User: A tryptophan stands out on one strand of this target, a CBS domain-containing protein from Archaea, with acidic residues nearby. How does a nanobody fit against such a site?

Target sequence: MRMDMFFSLLKKVRIREAMKSGVITVGLESTVHEVLKSLTENHVSGLVVVDEFGETWGVISSIDVIAALKDKSVEEINGLTAEDIMTPQAIEIGPEKTLEDAARVMAEKGIHRLVIGHPHEGRRVPVGIITATDIIRELKKEMS

Starting nanobody: EVQLVESGGGLVQAGGSLRLSCVASGIIDEDSKLAWYRQPPGNERDWVATIHGKRTRYADSVKGRFTVSRDNAKNTLYLQMNSLEPEDTATYYCWDNYDQIWGQGTLVTVSS

This is the structural model for those sequences.
């Protein structure tokens, strides 16, 4: 991988320009049933888990739900929450940062998606998600 | 400009304890979302613990052994590390989510 060339192509694209706007959220105490409802009714493969202040604690993918269900009884599943099954995420990135910034964070942390946290009154609230696929799509466009 | 400075690292025998500190130049309060990460030699930086409000959460590998806390009067984040294992050897970093900044890190070495 030519990382210097890769990153230089992404310097001029802001995250807000490439991200999927809007996120579907659930609370830390949301049940697995509520998570399933949110995923299916909103036709999304991922949710952002937030606390009572609206700040991000993790993400839930459809795979996380499948992994949580595969070895459990219905009774066990009814005792689980979004917090129990989420992938913890303590790092967010601002919508004003570049795709280069996002790509560097993803590479350094070995992660494939970032929650976009917009600063608001001393907190960061989730406003979007950027994925490695989104970055690759933008890179392909810049190379055309 | 907010800055974070970690301290308290050092050499410790397996089974021992250390307390790390992270002093912020800005205000730390209940609304601050703060975290500890660690980077083992030659590896990626891994999440350790997060504190926000009264909530704390830990990586499975440290749960029950490590405790994150803060002292708002001192603008300081703490990581109490007990029952240390050689696998805990890493440079430990604090993270301020609002300002999107890292500290410079403090090295912890756990000998067998």
């Amino acid at each position: 991988m030519r990382m210097d060339m890769f990153f230089s192509l992404l310097k001029k694209v802001r995250i807000r320009e490439a991200m999927k706007s809007g996120v579907i959220t659930v609370g830390l105490e949301s049940t697995v049933h509520e998570v399933l409802k949110s995923l299916t009714e909103n036709h999304v493969s991922g949710l952002v888990v937030v606390d009572e202040f609206g700040e991000t604690w993790g993400v839930i993918s459809s795979i996380d739900v499948i992994a949580a269900l595969k070895d459990k009884s219905v009774e066990e599943i009814n005792g689980l929450t979004a917090e129990d099954i989420m992938t913890p995420q303590a790092i967010e990135i601002g919508p004003e940062k570049t795709l280069e910034d996002a790509a560097r964070v993803m590479a350094e942390k070995g992660i494939h998606r970032l929650v976009i946290g917009h600063p608001h009154e001393g907190r960061r609230v989730p406003v979007g998600i950027i994925t490695a696929t989104d970055i690759i799509r933008e890179l392909k466009k810049e190379m055309s | 400009e907010v800055q974070l400075v970690e301290s308290g690292g050092g050499l410790v025998q397996a089974g021992g304890s250390l307390r790390l500190s992270c002093v912020a130049s800005g205000i730390i309060d209940e609304d601050s979302k703060l975290a500890w990460y660690r980077q083992p030699p030659g590896n990626e930086r891994d999440w350790v613990a997060t504190i926000h409000g009264k909530r704390t959460r830990y990586a499975d590998s440290v749960k029950g052994r490590f405790t994150v806390s803060r002292d708002n009067a001192k603008n300081t984040l703490y990581l109490q590390m007990n029952s240390l294992e050689p696998e805990d050897t890493a440079t430990y970093y604090c993270w301020d989510n609002y300002d999107q900044i890292w500290g410079q890190g403090t090295l912890v070495t756990v000998s067998s």

Model: All structures and binding effects here are computed, and none is measured. Numbering runs sequentially along each chain, without an antibody scheme.

That tryptophan is target W57, and the nanobody's CDR2 gathers T50, H52, R55 and R57 around it. K33 in CDR1 forms a salt bridge with target E92. In CDR3, N97 and Q100 hydrogen-bond to E92, while Y98 lies along the target stretch from P119 to R124. This design is the initial baseline, and any candidate that improves on the baseline replaces it.

User: What does T56Y in CDR2 do?

Model: It ranks about the same, so the baseline stays. The threonine only grazes target W57, and the tyrosine finds no lasting partner. An aromatic ring seems to add little where it does not reach the target.

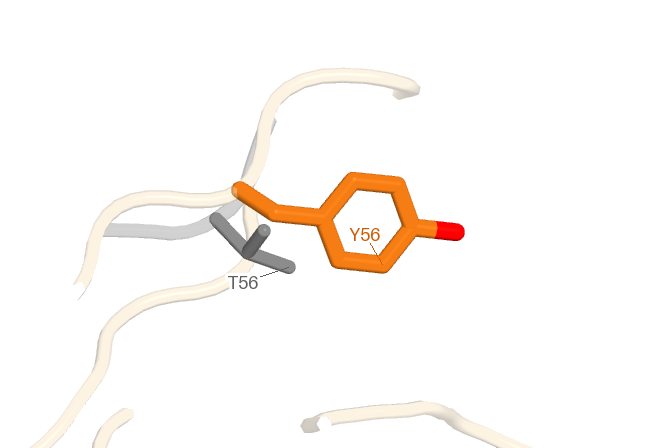
T56Y, with no target residue near enough to draw; close-ups show old side chains in gray, new ones in orange and target residues in blue. Dashes in these pictures mark polar contacts in a single prediction; the discussion ignores those that don't recur across predictions.

User: And T50R, in the same loop?

Model: This candidate is expected to be a weaker binder and is set aside. The compact threonine rests against target W57, whereas the arginine version has no reliable pose. A long, charged side chain may be hard to fit so close to the ring.

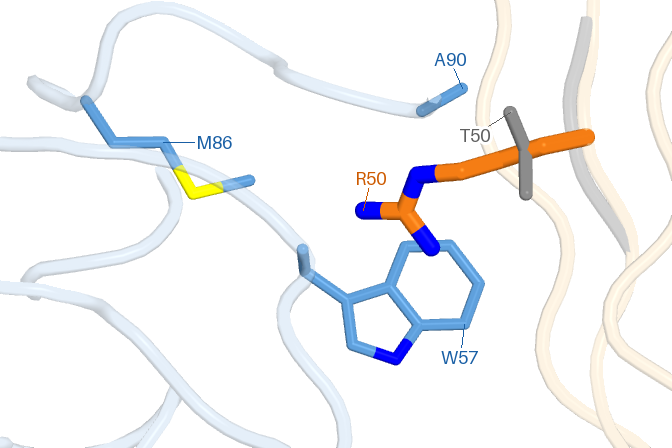
T50R laid onto the earlier design's pose, with target W57, M86 and A90.

User: How does G53D in CDR2 fare?

Model: It is predicted to boost binding greatly and becomes the baseline. Glycine hardly reaches target F53, while aspartate lies against it. Elsewhere, nanobody K33 gains contact with target A90, and N97 adds a hydrogen bond to the backbone of target E92.

The aspartate also sits near the like-charged target E52, so the contacts explain the size of the gain only partly. Replacing a flexible glycine may help steady the loop.

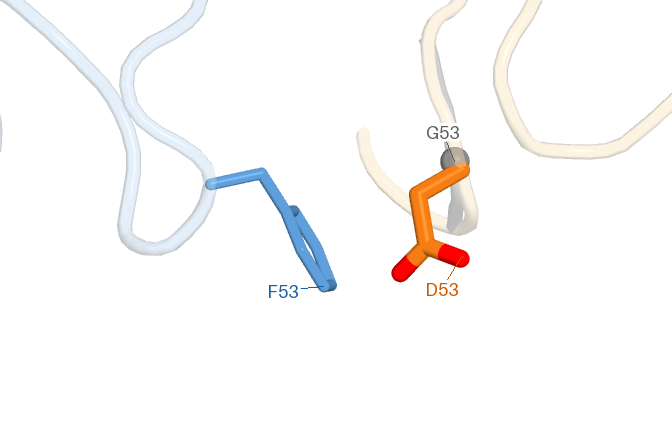
G53D beside target F53.

User: What about Q100L in CDR3?

Model: It ranks far worse and is dropped. Glutamine hydrogen-bonds to the backbone of target E92 and leans on target R124; with leucine, the complex cannot be placed with confidence. Leucine is similar in size but has no polar tip, which suggests that the hydrogen bond matters.

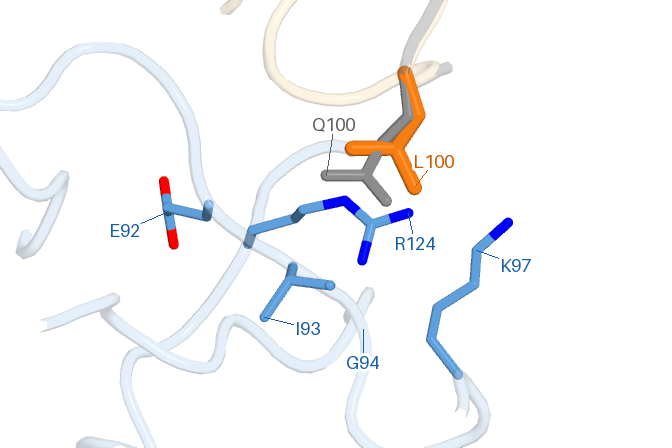
Q100L laid onto the earlier design's pose, with target E92, I93, G94, K97 and R124.

User: What happens with Y98E, also in CDR3?

Model: A much weaker binder is expected, so tyrosine stays. Its ring spreads across target P119, G122 and R123, and its backbone hydrogen-bonds to target R124. Glutamate yields no dependable pose. An acid might seem suited to those arginines, but this spot apparently needs a broad surface more than a complementary charge.

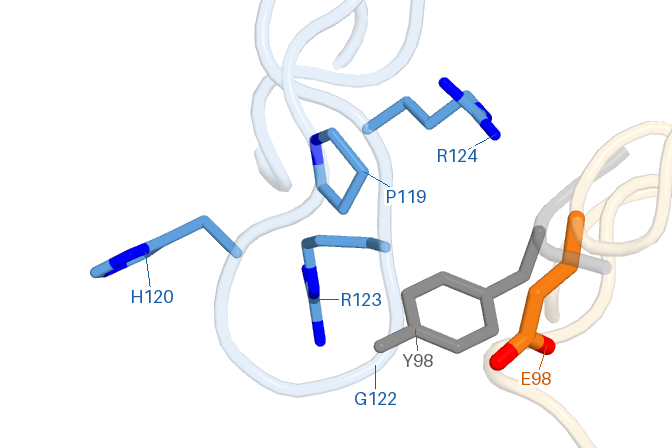
Y98E with target P119, H120, G122, R123 and R124.

User: How does D31R/H52S/K54D do, spanning CDR1 and CDR2?

Model: It ranks better, and all three changes enter the baseline. Where D31 only brushes target G122, R31 hydrogen-bonds to the backbone of target E121 and lies against R123. H52 bonds to target D51 and touches F53, E55 and W57; the smaller S52 bonds to E55 and still touches W57. Position 54 has no stable contact in either form.

Nanobody D53 now forms a salt bridge with target R123, and its like-charged neighbor switches from target E52 to E55. Nanobody W47 gains target Q89, while K33 and Y37 lose target A90. Since the changes arrive together, this candidate cannot assign credit among them.

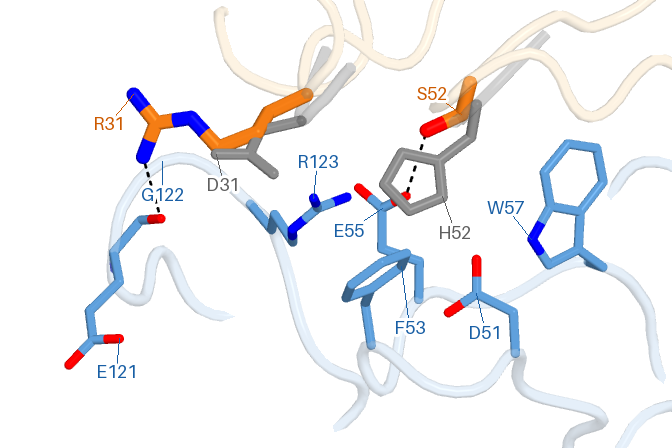
H52S and D31R with target D51, F53, E55, W57, E121, G122 and R123.

User: What does Q100R do in CDR3?

Model: It is predicted to diminish binding sharply and is not kept. In this baseline, glutamine bonds to the backbones of target E92 and G94 and touches I93 and R124. Arginine leaves the pose uncertain. It can donate hydrogen bonds, but it is longer and would bring positive charge near target R124. Together with the leucine result, this points to a need for a neutral, polar side chain.

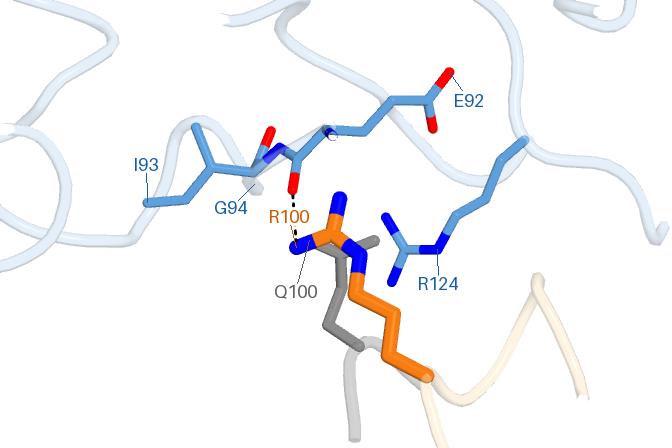
Q100R with target E92, I93, G94 and R124.

User: And S52H, returning that CDR2 position to histidine?

Model: It ranks far worse, so serine remains. Like serine, histidine bonds to target E55 and touches W57. It also bonds to target R123, and nanobody D53 moves away from the like-charged E55. Those contacts look favorable and do not explain the loss. Still, the reversal isolates position 52: in this background serine is preferred, perhaps because it leaves its neighbors room.

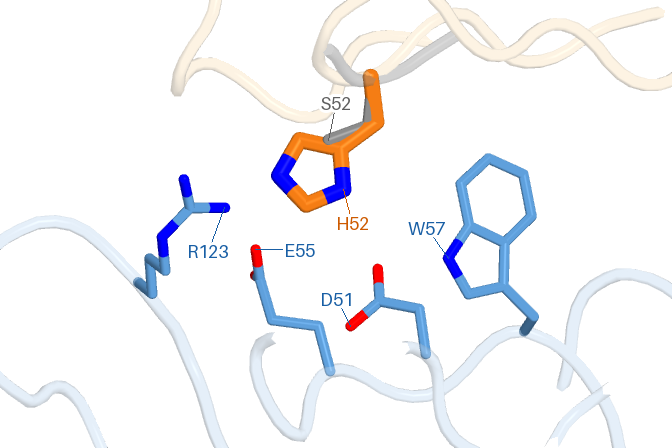
S52H with target D51, E55, W57 and R123.

User: What about R31L/S52D/Y98T, one change in each CDR?

Model: This candidate is expected to be a far weaker binder, and the baseline holds. No trustworthy pose emerges. Leucine cannot reproduce the side-chain bond from R31 to the target E121 backbone, aspartate would put an acid where S52 meets target E55, and threonine lacks the ring that covers target P119 to R123. Any of these could contribute.

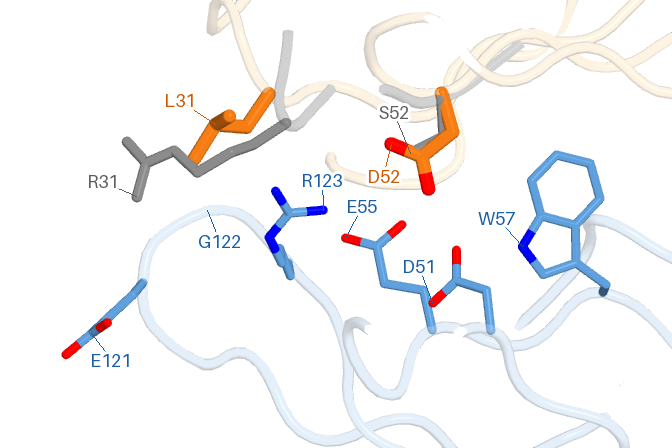
S52D and R31L with target D51, E55, W57, E121, G122 and R123.

User: How does E30D/S52R/D53V, in CDR1 and CDR2, compare?

Model: It ranks worse and is not carried forward. Position 30 stays out of steady contact. R52 forms salt bridges with target D51 and E55 and touches F53 and W57, and nanobody W95 gains target I91. However, V53 loses both the aspartate's contact with target F53 and its salt bridge to R123, and nanobody R31 also comes away from R123. Those losses may outweigh the gains, though the changes cannot be separated here.

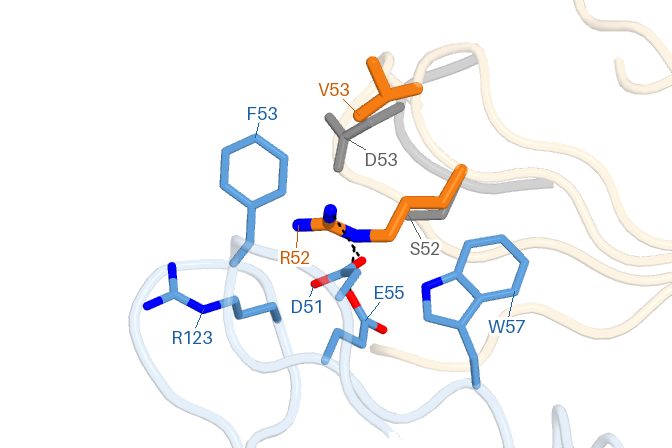
S52R and D53V with target D51, F53, E55, W57 and R123.

User: What comes of R31Y in CDR1?

Model: The change is predicted to diminish binding greatly, so arginine stays. Tyrosine rests on target G122, giving up the bond to the E121 backbone and the contact with R123, and the whole pose shifts. Nanobody K33 and R55 gain salt bridges to target E55 and D51, respectively, but D53 leaves target F53 and R55 leaves target L28. The arginine's reach to that backbone may help hold the nanobody in position.

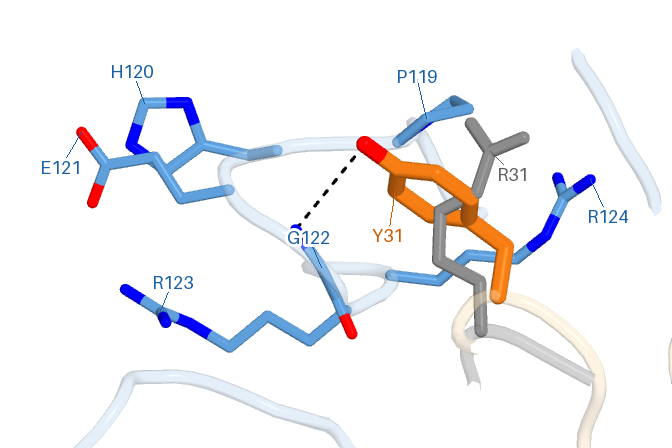
R31Y with the old binder laid onto the new pose, showing target P119 through R124.

User: And N97M in CDR3?

Model: It ranks far worse and is discarded. Asparagine hydrogen-bonds to target E92, while its backbone bonds to target R124. The methionine version has no convincing pose. A longer, nonpolar side chain is probably a poor partner for the glutamate, and it may also disturb the backbone bond.

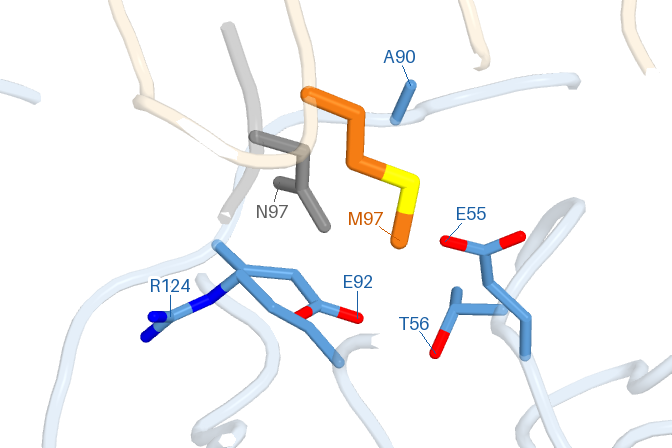
N97M with target E55, T56, A90, E92 and R124.

User: What is the effect of R57L in CDR2?

Model: It is expected to give a stronger binder and joins the baseline. Arginine touches target W57 and forms a salt bridge with E83. Leucine gives up that bridge, keeps contact with both residues and adds target P88. Nanobody K33 and Y37 regain target A90, and Y37 reaches target K109, while the W47 contact with target Q89 and the Q100 bond to target G94 disappear.

A nonpolar side chain between tryptophan and proline seems worth more here than a salt bridge, which must compete with water.

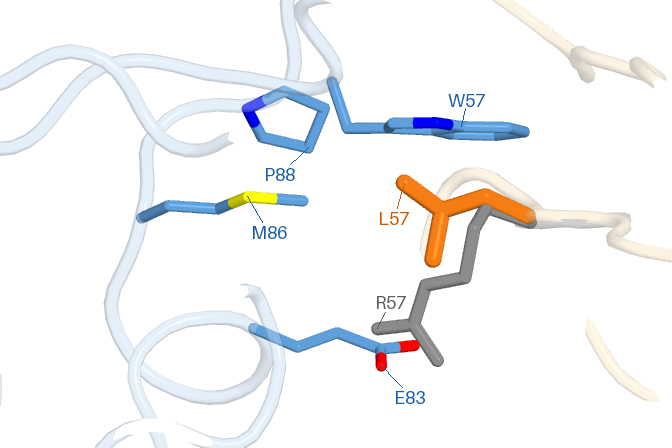
R57L with target W57, E83, M86 and P88.

User: How about A35L/D53I/Y98G, across the three CDRs?

Model: The combination ranks far worse, leaving the baseline as it is. Position 35 only skims target A90 either way. I53 keeps just faint contact with target F53 and R123, without the salt bridge, and G98 hardly meets the stretch that tyrosine covers. Nanobody K33 and Y37 also lose target A90. Removing the ring is a plausible cause, given Y98E, but it is not isolated.

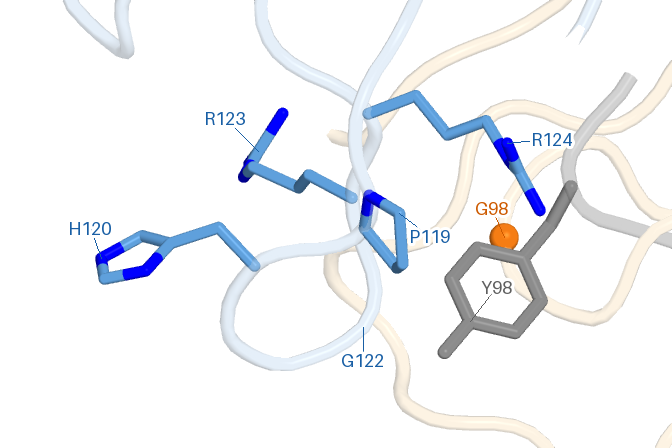
Y98G with target P119, H120, G122, R123 and R124.

User: What does S52R do by itself in CDR2?

Model: It is predicted to diminish binding severely, and serine is retained. Arginine replaces the hydrogen bond to target E55 with salt bridges to D51 and E55, but it also approaches the positive target R123. Nanobody R31 loses its bond to the target E121 backbone, and Y37 loses target K109. As with histidine, more local contact brings no benefit, which suggests that bulk here unsettles the surrounding fit.

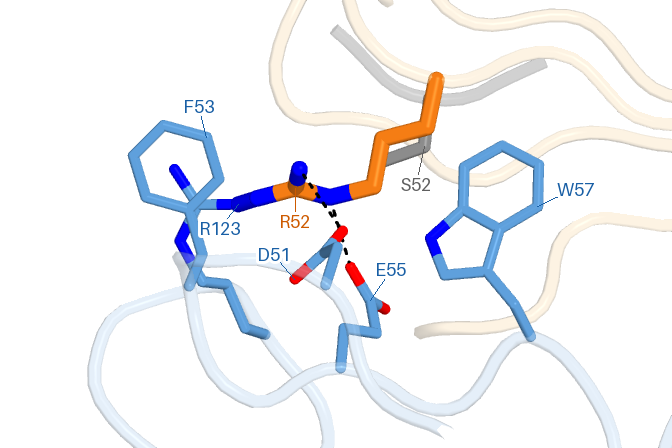
S52R with target D51, F53, E55, W57 and R123.

User: And S52L/L57Y/N97S, in CDR2 and CDR3?

Model: A much weaker binder is expected, with no well-defined pose, so the baseline is unchanged. L52 cannot hydrogen-bond to target E55, Y57 puts a larger ring where leucine fits by target W57 and P88, and S97 may be too short to match asparagine's bonds to target E92. Their separate effects are unknown.

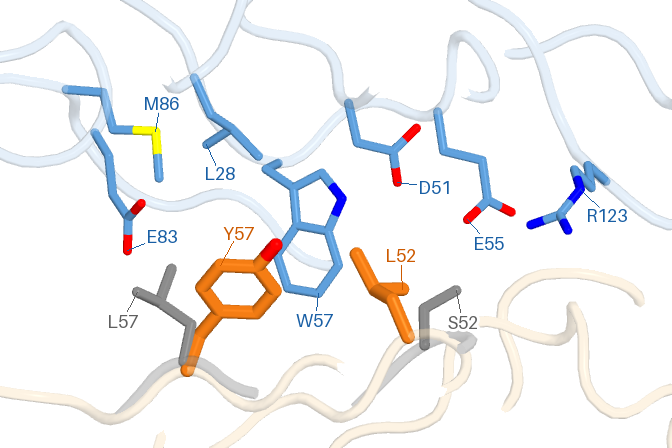
L57Y and S52L laid onto the earlier design's pose, with target L28, D51, E55, W57, E83, M86 and R123.

User: Which design comes out best overall?

Model: The one carrying D31R/H52S/G53D/K54D/R57L. It ranks far better than the start, and its interface is predicted with confidence.

Final sequence: EVQLVESGGGLVQAGGSLRLSCVASGIIDERSKLAWYRQPPGNERDWVATISDDRTLYADSVKGRFTVSRDNAKNTLYLQMNSLEPEDTATYYCWDNYDQIWGQGTLVTVSS

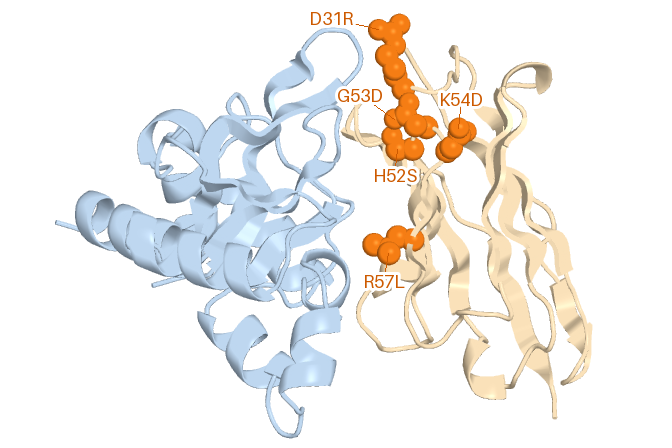
The final complex, with the target in pale blue, the nanobody in pale orange and side chains that differ from the start as orange spheres.

User: So what does this target want from a binder?

Model: Around target W57, the predictions favor compact side chains: threonine at nanobody position 50, serine at 52 to bond with target E55, and leucine at 57 to reach target P88. Along the target stretch from P119 to R124, they favor the ring of Y98, the long polar reach of R31 and the acid of D53, which also touches target F53. At target E92, they favor the neutral amides of N97 and Q100. The salt bridges from nanobody K33 and R55 and the framework contacts with target P88, I91 and K109 complete the modelled interface, though no candidate changes those residues.

The predictions argue against bulk at 50 or 52, against losing the ring at 98 or the amides at 97 and 100, and against tyrosine at 31. They also caution against adding a charge just because an opposite one is nearby, since fit and hydrogen bonding appear to matter more at this site.